Designing a minibinder against a spider heme-binding protein 2 like protein

The target is the heme-binding protein 2 like protein of the spider Argiope bruennichi, or possibly one domain of it.

Target sequence: MWRVVSVILCAFTIESCVYKNFECAPFTVVEKRANYMILSFPALTWATTTGIDPLPLIAEYKAFQKLLRYVRGKNDRRQEINMTLPFRIKTTPGKGEVILEMSWMIPKTLADNPPIPRDKNITLHKEGPRMYAMKYIRRVRRRSALDEEAEVLRSSALDDDTIDKTEFYIASYDGPYALTDIEIWMKKTAA

The binder is a helical miniprotein of 85 residues.

Starting sequence: MSEQAFQFEVPVFKFYVIVLEVLLELKEKPGMDVSKALVQELLDIMEAVLRDIKKAGIKTKENKEKYKNMKAQLKELKKEVKRIL

Structure prediction before any mutation:
Amino acid sequence: MWRVVSVILCAFTIESCVYKNFECAPFTVVEKRANYMILSFPALTWATTTGIDPLPLIAEYKAFQKLLRYVRGKNDRRQEINMTLPFRIKTTPGKGEVILEMSWMIPKTLADNPPIPRDKNITLHKEGPRMYAMKYIRRVRRRSALDEEAEVLRSSALDDDTIDKTEFYIASYDGPYALTDIEIWMKKTAA
Amino acid sequence: MSEQAFQFEVPVFKFYVIVLEVLLELKEKPGMDVSKALVQELLDIMEAVLRDIKKAGIKTKENKEKYKNMKAQLKELKKEVKRIL
Repeated sequence: MWRVVSVILCAFTIESCVYKNFECAPFTVVEKRANYMILSFPALTWATTTGIDPLPLIAEYKAFQKLLRYVRGKNDRRQEINMTLPFRIKTTPGKGEVILEMSWMIPKTLADNPPIPRDKNITLHKEGPRMYAMKYIRRVRRRSALDEEAEVLRSSALDDDTIDKTEFYIASYDGPYALTDIEIWMKKTAA
Repeated sequence: MSEQAFQFEVPVFKFYVIVLEVLLELKEKPGMDVSKALVQELLDIMEAVLRDIKKAGIKTKENKEKYKNMKAQLKELKKEVKRIL
């Protein structure tokens, strides 16, 4: 019994992640379900900002430009920071506008002491270990279809009340405003 | 490495094209306010992307073709900006 549990946990551990030649968030596949997975991420450091606009596209542009300037040297060290994957996005409707939160993972080598952003609208935070229900999406025809895909995940996860179905992240592995290579994440607490 | 830089810049350039095209479409509609400063910022950034790609070096025939296409696309967008502004 203990050996079987240990083998399962060891078999799912990913110590480092490289995707499309970029460092990515390492993870463990905790469980495969019918049409989604449970992933476990270690503690990660994120640079996070918001973009606000009536148009989701422009909100995403505004957030992306702030983070891009930060990684290209708009920080206290004037240091270029290697790009990572994914771009993690969460949107919230406001009064006649979209509030888009964008997070970019700080490379592991910098995670304990990242360069300080010069832009006061960028925050650095350490996110402790976390699990997600994750649905992979190879391609959509339009960005609005991601809301439909989130509903599919929400419906698929109805039998697991440890999954927070009130909000979701879009994790893009194909650049900003991607239509391909996307994941939908819903936070899961341990049972 | 120049391949990694190219792999990052292509989807970023495509993103800027989409943003600029949407802004130009909105500018042509009555009652829509589009920042001229934002349009010019996008043009300047897209030129910088192309400059950075060229400086990093373009190794493959496929990537040279992508670069040529992006450069031609920016040239056409500049004409469209002048027509609308």

The site centers on a helical stretch of the target that presents Leu57, Ile58, Glu60, Tyr61, Phe64, Gln65, Leu68 and Arg72. Around it lie the loop residues Asn21, Phe22, Met83, Pro176 and Tyr177, and Phe87 on a strand. The binder lays its first helix across this surface, with its second helix alongside.

All structures and binding effects described here are inferred by computation, and none has been observed in an experiment. Each variant is built from the working design, the best one so far, and compared with it.

Variant 1. V12Q/E41R changes both helices. The binder's Val12, in the first, rests against the target's Phe64, while Glu41, in the second, hydrogen bonds to the target's Tyr61. Predicted affinity falls steeply, and the pair is dropped. The variant cannot be placed on the target with confidence, so its contacts are unknown. A polar amide may be a poor neighbor for a phenyl ring, and reversing the charge at position 41 may also hurt, but the two effects cannot be separated.

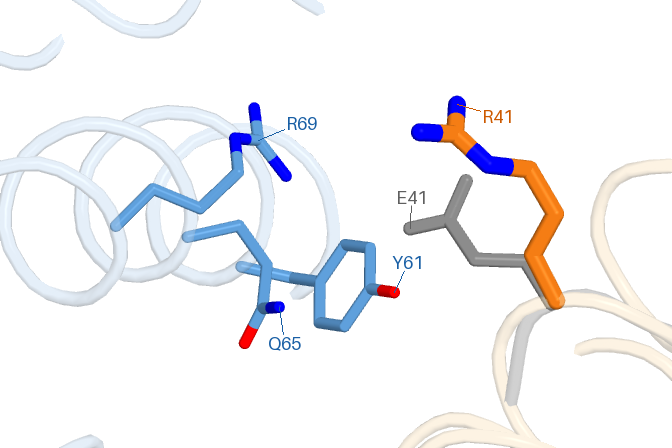
E41R near the target's Tyr61, Gln65 and Arg69, with the variant overlaid on the earlier design's pose; the old side chain is gray, the new one orange and the target's residues blue. The close-ups each come from a single predicted structure, whose polar contacts are dashed; some don't hold up in repeat predictions, and the text doesn't count them.

Variant 2. L42Y replaces a leucine in the binder's second helix that lies against the ring of the target's Tyr61. The variant ranks far worse and is set aside. Again no reliable pose emerges. A likely explanation is that this spot suits a compact, nonpolar side chain and cannot easily take a rigid ring with a polar tip.

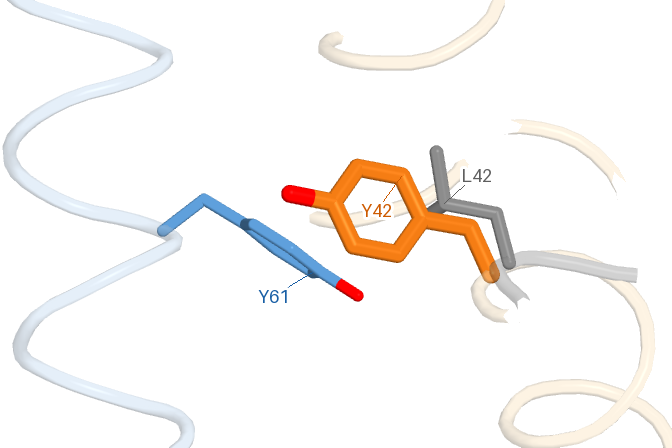
L42Y beside the target's Tyr61, with the variant superimposed on the earlier design's pose.

Variant 3. A56G removes the methyl group from an alanine in the binder's second helix that has no lasting contact with the target. The ranking hardly moves, and the working design keeps alanine. Glycine makes no steady contact either. It generally favors helices less than alanine does, but no clear cost shows here.

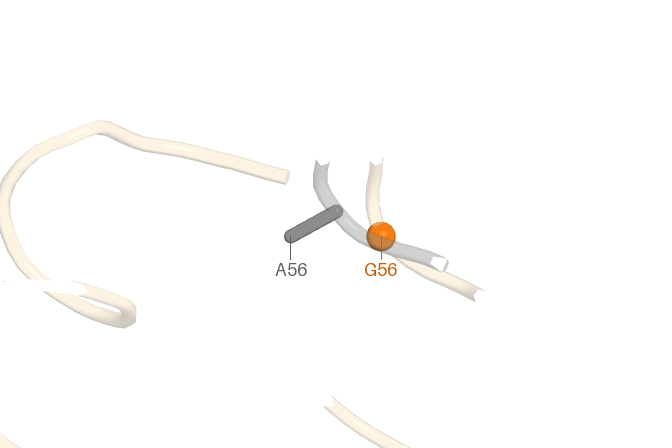
A56G, with no target residue near enough to be drawn.

Variant 4. F8I alters a phenylalanine in the binder's first helix that nestles among the target's Phe22, Leu68, Met83 and Trp104. The mutation is predicted to destabilize the complex and is not kept. Isoleucine still meets Phe22 and Met83 but no longer reaches Leu68 or Trp104, and the binder's Gln4 stops packing against the target's Asn21. The shorter side chain, branched close to the backbone, probably fits this hydrophobic pocket less well.

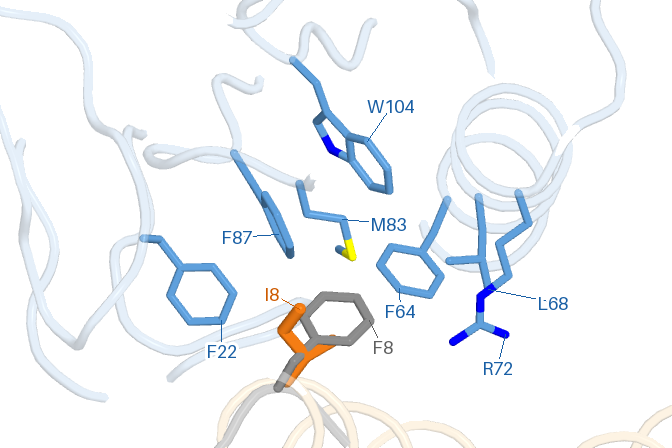
F8I amid target residues including Phe22, Leu68, Met83 and Trp104.

Variant 5. F15L changes a residue in the middle of the binder's first helix, where the phenyl ring touches the target's Leu57, Glu60, Tyr61, Phe64, Pro176 and Tyr177. By the score the variant is far inferior, so phenylalanine stays. Leucine retains only Tyr61, Phe64 and Pro176. Hydrophobic character alone seems insufficient: a broad, flat ring can span the space between the target's helix and its loop in a way that leucine does not.

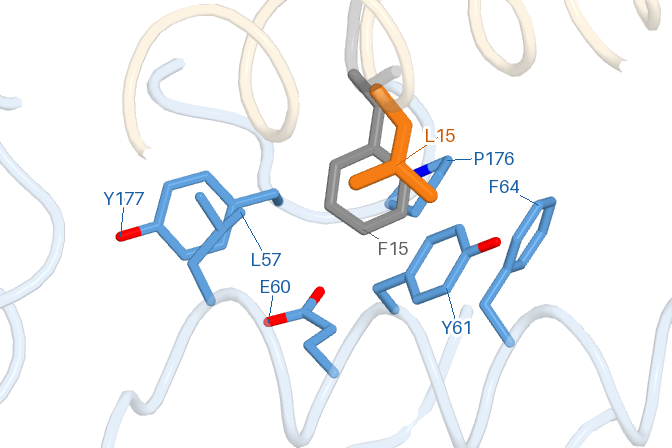
F15L with the target's Leu57, Glu60, Tyr61, Phe64, Pro176 and Tyr177.

Variant 6. L42H returns to the binder leucine that leans on the target's Tyr61. Predicted affinity falls sharply, and the mutation is discarded. Histidine both packs against Tyr61 and hydrogen bonds to it, yet the first helix loses packing between the binder's Gln4, Ile18 and Leu23 and the target's Phe22, Tyr177 and Ile58, respectively. Taken with L42Y, this suggests that a polar ring here disturbs how the binder sits, at a cost that a local hydrogen bond does not repay.

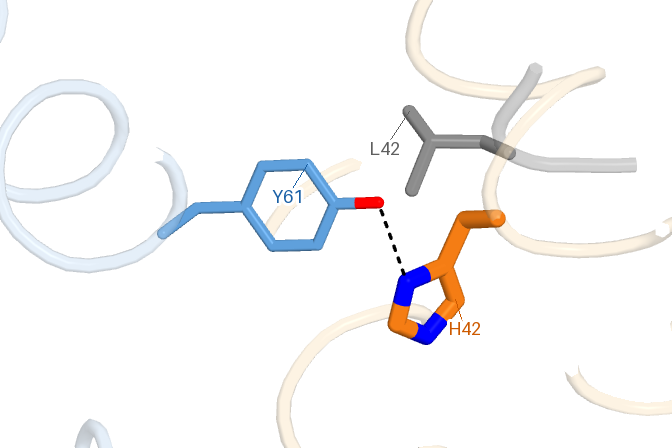
L42H next to the target's Tyr61.

Variant 7. F8L/I45A shrinks two binder side chains. Phe8 occupies the pocket formed by the target's Phe22, Leu68, Met83 and Trp104, and Ile45, in the second helix, only grazes the target's Tyr61 and Gln65. The variant ranks about level with the working design, which is retained. Leu8 touches just Phe22 and Met83, and Ala45 has no steady partner. Elsewhere the binder's Asp52 gains a salt bridge to the target's Arg72, while the binder's Ile18 parts from the target's Tyr177. Gains may offset losses, so the tie does not establish that F8L is harmless alone.

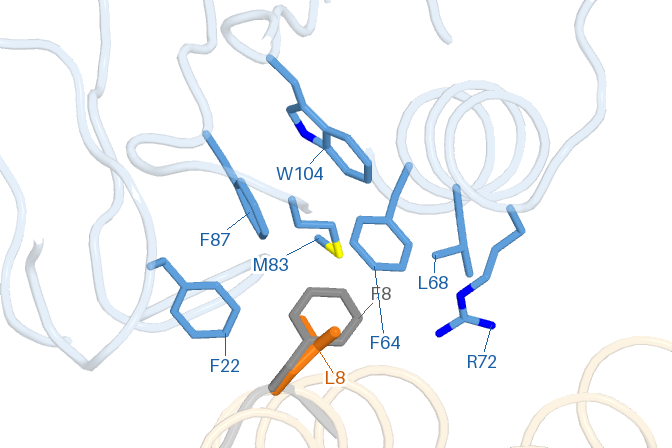
F8L in the target pocket that includes Phe22, Leu68, Met83 and Trp104.

Variant 8. E9Y/I45Q replaces the binder's Glu9, a first-helix residue that forms a salt bridge with the target's Arg72, together with Ile45, which skims the target's Tyr61 and Gln65. Predicted affinity rises, and this becomes the working design. Tyr9 packs against the target's Leu68 and hydrogen bonds to Arg72, and Gln45 settles against Gln65. The binder's Asp52 now pairs with Arg72 and its Gln7 meets the target's Phe22, although its Tyr16, Ile18 and Glu41 each give up some contact. Tyrosine plausibly adds packing surface while still offering the arginine a polar partner, and glutamine may suit the polar edge of the site. The credit belongs to the pair, since neither mutation is tested alone.

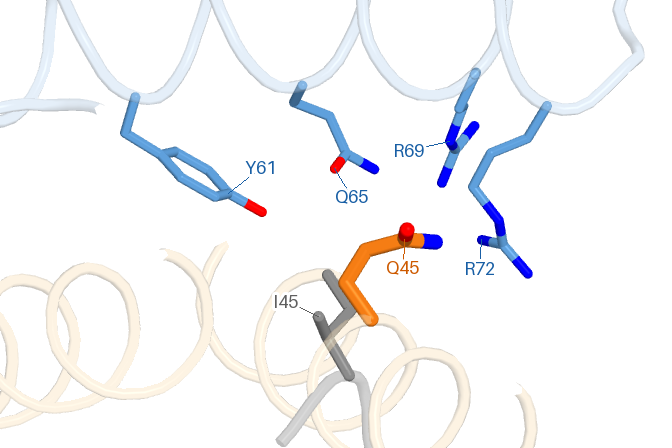
I45Q with the target's Tyr61, Gln65, Arg69 and Arg72.

Variant 9. F15I puts a branched aliphatic side chain in place of the binder ring that spans from the target's Leu57, Glu60, Tyr61 and Phe64 to Pro176 and Tyr177. The complex is predicted to be strongly destabilized, and Phe15 remains. Isoleucine reaches only Tyr177. The binder's Ile18 also leaves the target's Leu57, and Gln4 loses its hydrogen bond to the backbone of the target's Asn21, though the binder's Tyr16 regains packing with the target's Gln65. As with leucine, the missing ring is the probable cause.

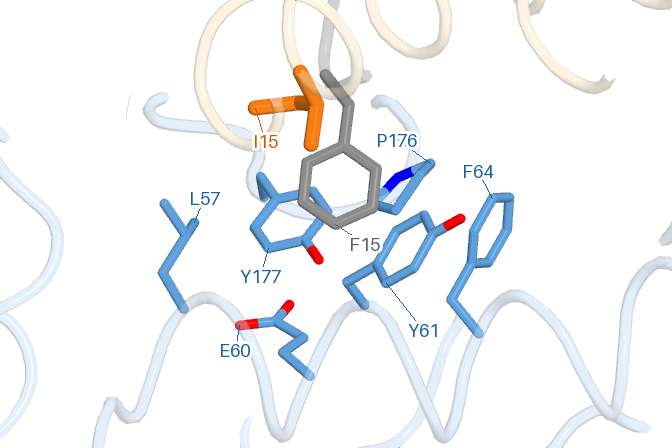
F15I among the target's Leu57, Glu60, Tyr61, Phe64, Pro176 and Tyr177.

Variant 10. Q4E/D52Q adds a negative charge to the binder's first helix and removes one from its second. Gln4 hydrogen bonds to the backbone of the target's Asn21 and touches Phe22, while Asp52 forms the salt bridge with the target's Arg72. Predicted affinity is essentially unchanged, and neither mutation is carried forward. Glu4 lies against Asn21 and Phe22, and Gln52 against Arg72, without the former polar bonds. Those bonds may be worth little at the rim of the interface, where water competes for them.

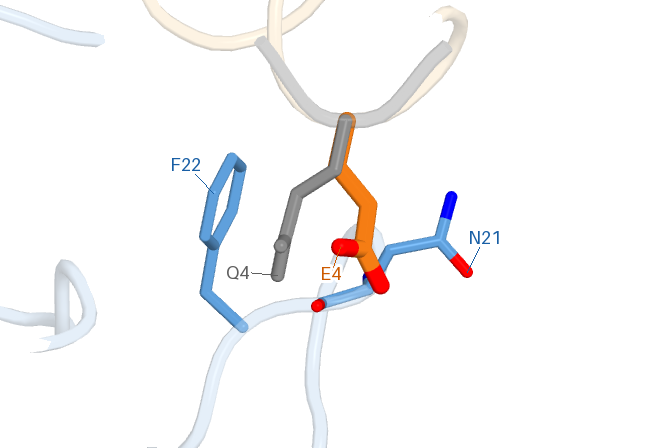
Q4E beside the target's Asn21 and Phe22.

Variant 11. F8L/L23I changes both ends of the first helix's binding face. In the working design, the binder's Phe8 contacts the target's Phe22, Leu68, Met83, Phe87 and Trp104, and Leu23 rests on the target's Ile58. This variant ranks much worse and is abandoned. Leu8 keeps only Phe22 and Met83, whereas Ile23 still meets Ile58. The binder's Val12 loses the target's Pro176, and added contacts from the binder's Tyr9, Tyr16 and Glu41 do not make up the difference. An underfilled pocket could contribute, but F8L was part of a tie in variant 7, so L23I or the changed background may matter too.

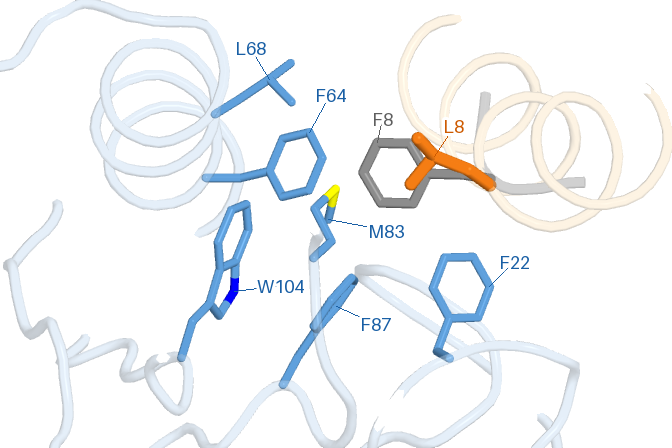
F8L with the target's Phe22, Phe64, Leu68, Met83, Phe87 and Trp104.

Variant 12. F15N/E41R places a small polar residue where the binder's Phe15 sits between the target's helix and its Pro176–Tyr177 loop. It also reverses the charge of the binder's Glu41, which here forms a salt bridge with the target's Arg69. The result is inferior by the score, and the working design stands. The binder adopts a different pose, in which Asn15 packs against the target's Tyr177 and hydrogen bonds to its backbone. Arg41 pairs with the target's Asp53 but comes close to the like-charged Lys62. Because the binder has moved, these contacts say little about what the original pose tolerates.

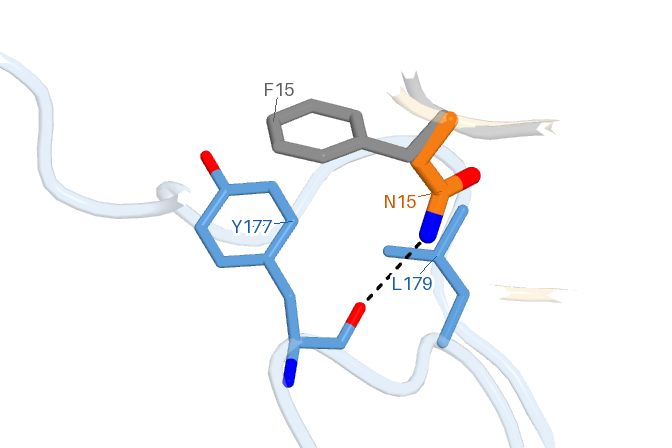
F15N near the target's Tyr177 and Leu179, with the old binder overlaid on the new pose.

Variant 13. P11I replaces a proline within the binder's first helix that just brushes the target's Asp174. The mutation is predicted to stabilize the complex and joins the working design. Ile11 packs against the target's Phe22 and Phe87. The binder's Val12, Tyr16 and Ile18 gain packing with the target's Leu68, Gln65 and Tyr177, respectively, while Phe8 lets go of Trp104, Val12 of Pro176 and Tyr16 of Phe64. Isoleucine probably helps by covering aromatic surface that proline left unused. It also restores the backbone NH that proline lacks, which may steady the helix.

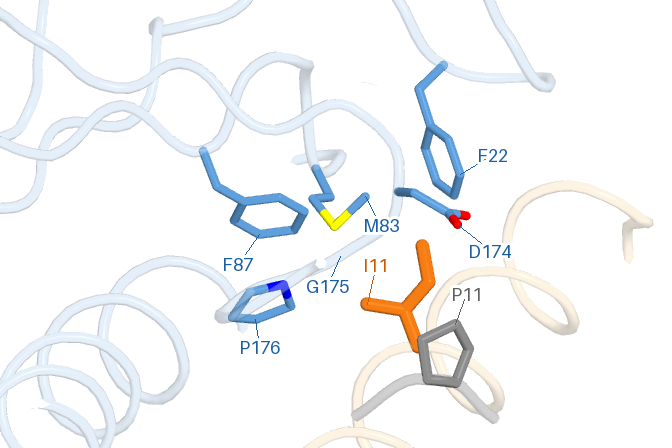
P11I with nearby target residues including Phe22, Phe87 and Asp174.

Variant 14. Y9W enlarges the binder's Tyr9, which now both lies against the target's Arg72 and hydrogen bonds to it. The two designs rank about equally, and tyrosine is kept. Tryptophan packs against Arg72 without the hydrogen bond. An aromatic face beside the arginine may be what counts, or the larger ring may compensate for the lost bond.

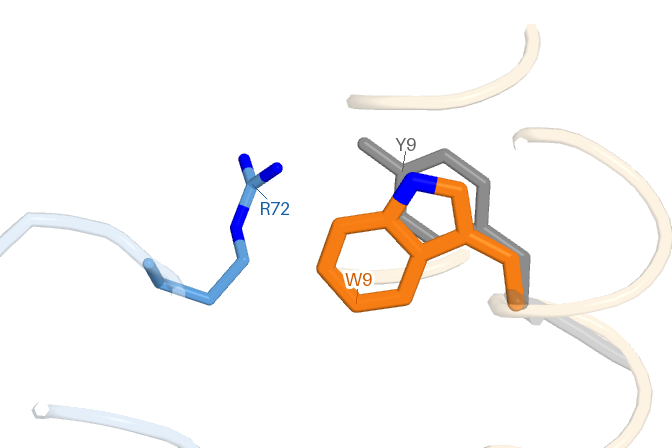
Y9W against the target's Arg72.

Variant 15. F8L/E41Y alters the binder's Phe8, currently in contact with the target's Phe22, Leu68 and Met83, and its Glu41, which again hydrogen bonds to the target's Tyr61. Predicted affinity falls by a wide margin, and both mutations are rejected. Leu8 holds only Met83, and Tyr41 scarcely reaches Tyr61. The binder's Gln4 picks up the target's Asn82, but its Ile18 and Leu23 lose the target's Tyr177 and Ile58. Thinner packing and the missing hydrogen bond are both plausible causes, and their shares are unknown.

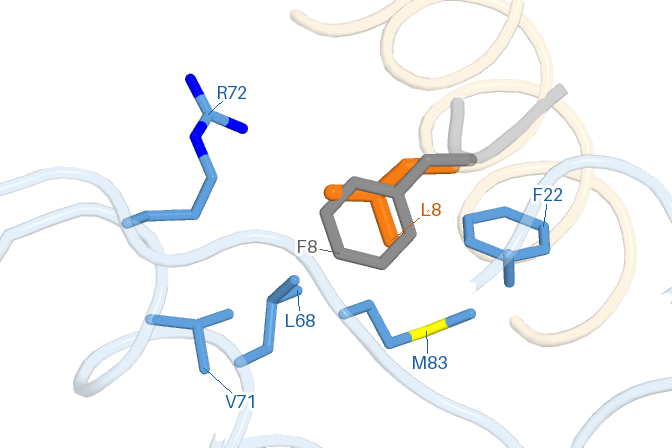
F8L with the target's Phe22, Leu68, Val71, Arg72 and Met83.

The best design overall is variant 13, which carries E9Y/P11I/I45Q. It ranks far better than the starting design, and its interface is modelled with confidence.

Final sequence: MSEQAFQFYVIVFKFYVIVLEVLLELKEKPGMDVSKALVQELLDQMEAVLRDIKKAGIKTKENKEKYKNMKAQLKELKKEVKRIL

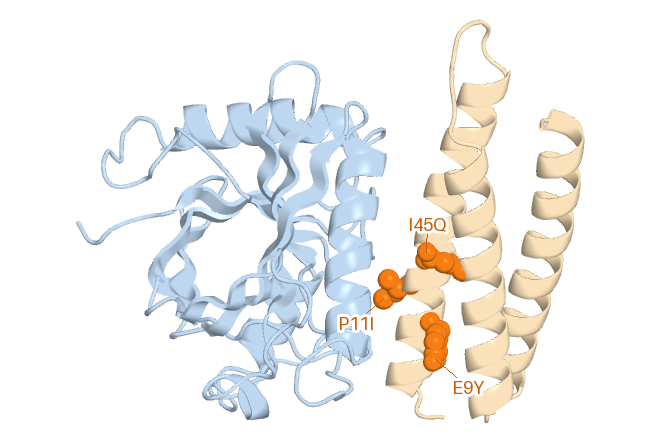
The whole final complex, with the target in pale blue, the binder in pale orange and the side chains that differ from the start as orange spheres.

For this target, the predictions favor a first helix with a continuous hydrophobic face. Its clearest need is phenylalanine at binder position 15, bridging from the target's Leu57, Tyr61 and Phe64 to Pro176 and Tyr177. Phenylalanine is also the safest choice at position 8, against the target's Phe22, Leu68 and Met83, and isoleucine is preferred to proline at position 11, against Phe22 and Phe87. The binder's Val12 covers the target's Phe64 and Leu68, and its Tyr16, Ile18, Val19, Val22 and Leu23 continue the face toward the target's Leu57 and Ile58, though none of these is varied alone.

Along the edge, the predictions favor an aromatic residue at binder position 9 beside the target's Arg72, combined with glutamine at position 45, which hydrogen bonds to the target's Gln65 in the final model. The target's Tyr61 is best served by the binder's Leu42 and, on less direct evidence, Glu41. Binder positions 4, 52 and 56 appear tolerant of the changes tried. The predictions argue against smaller side chains at position 15, isoleucine at 8 and polar rings at 42, and more tentatively against leucine at 8, glutamine at 12 and arginine or tyrosine at 41.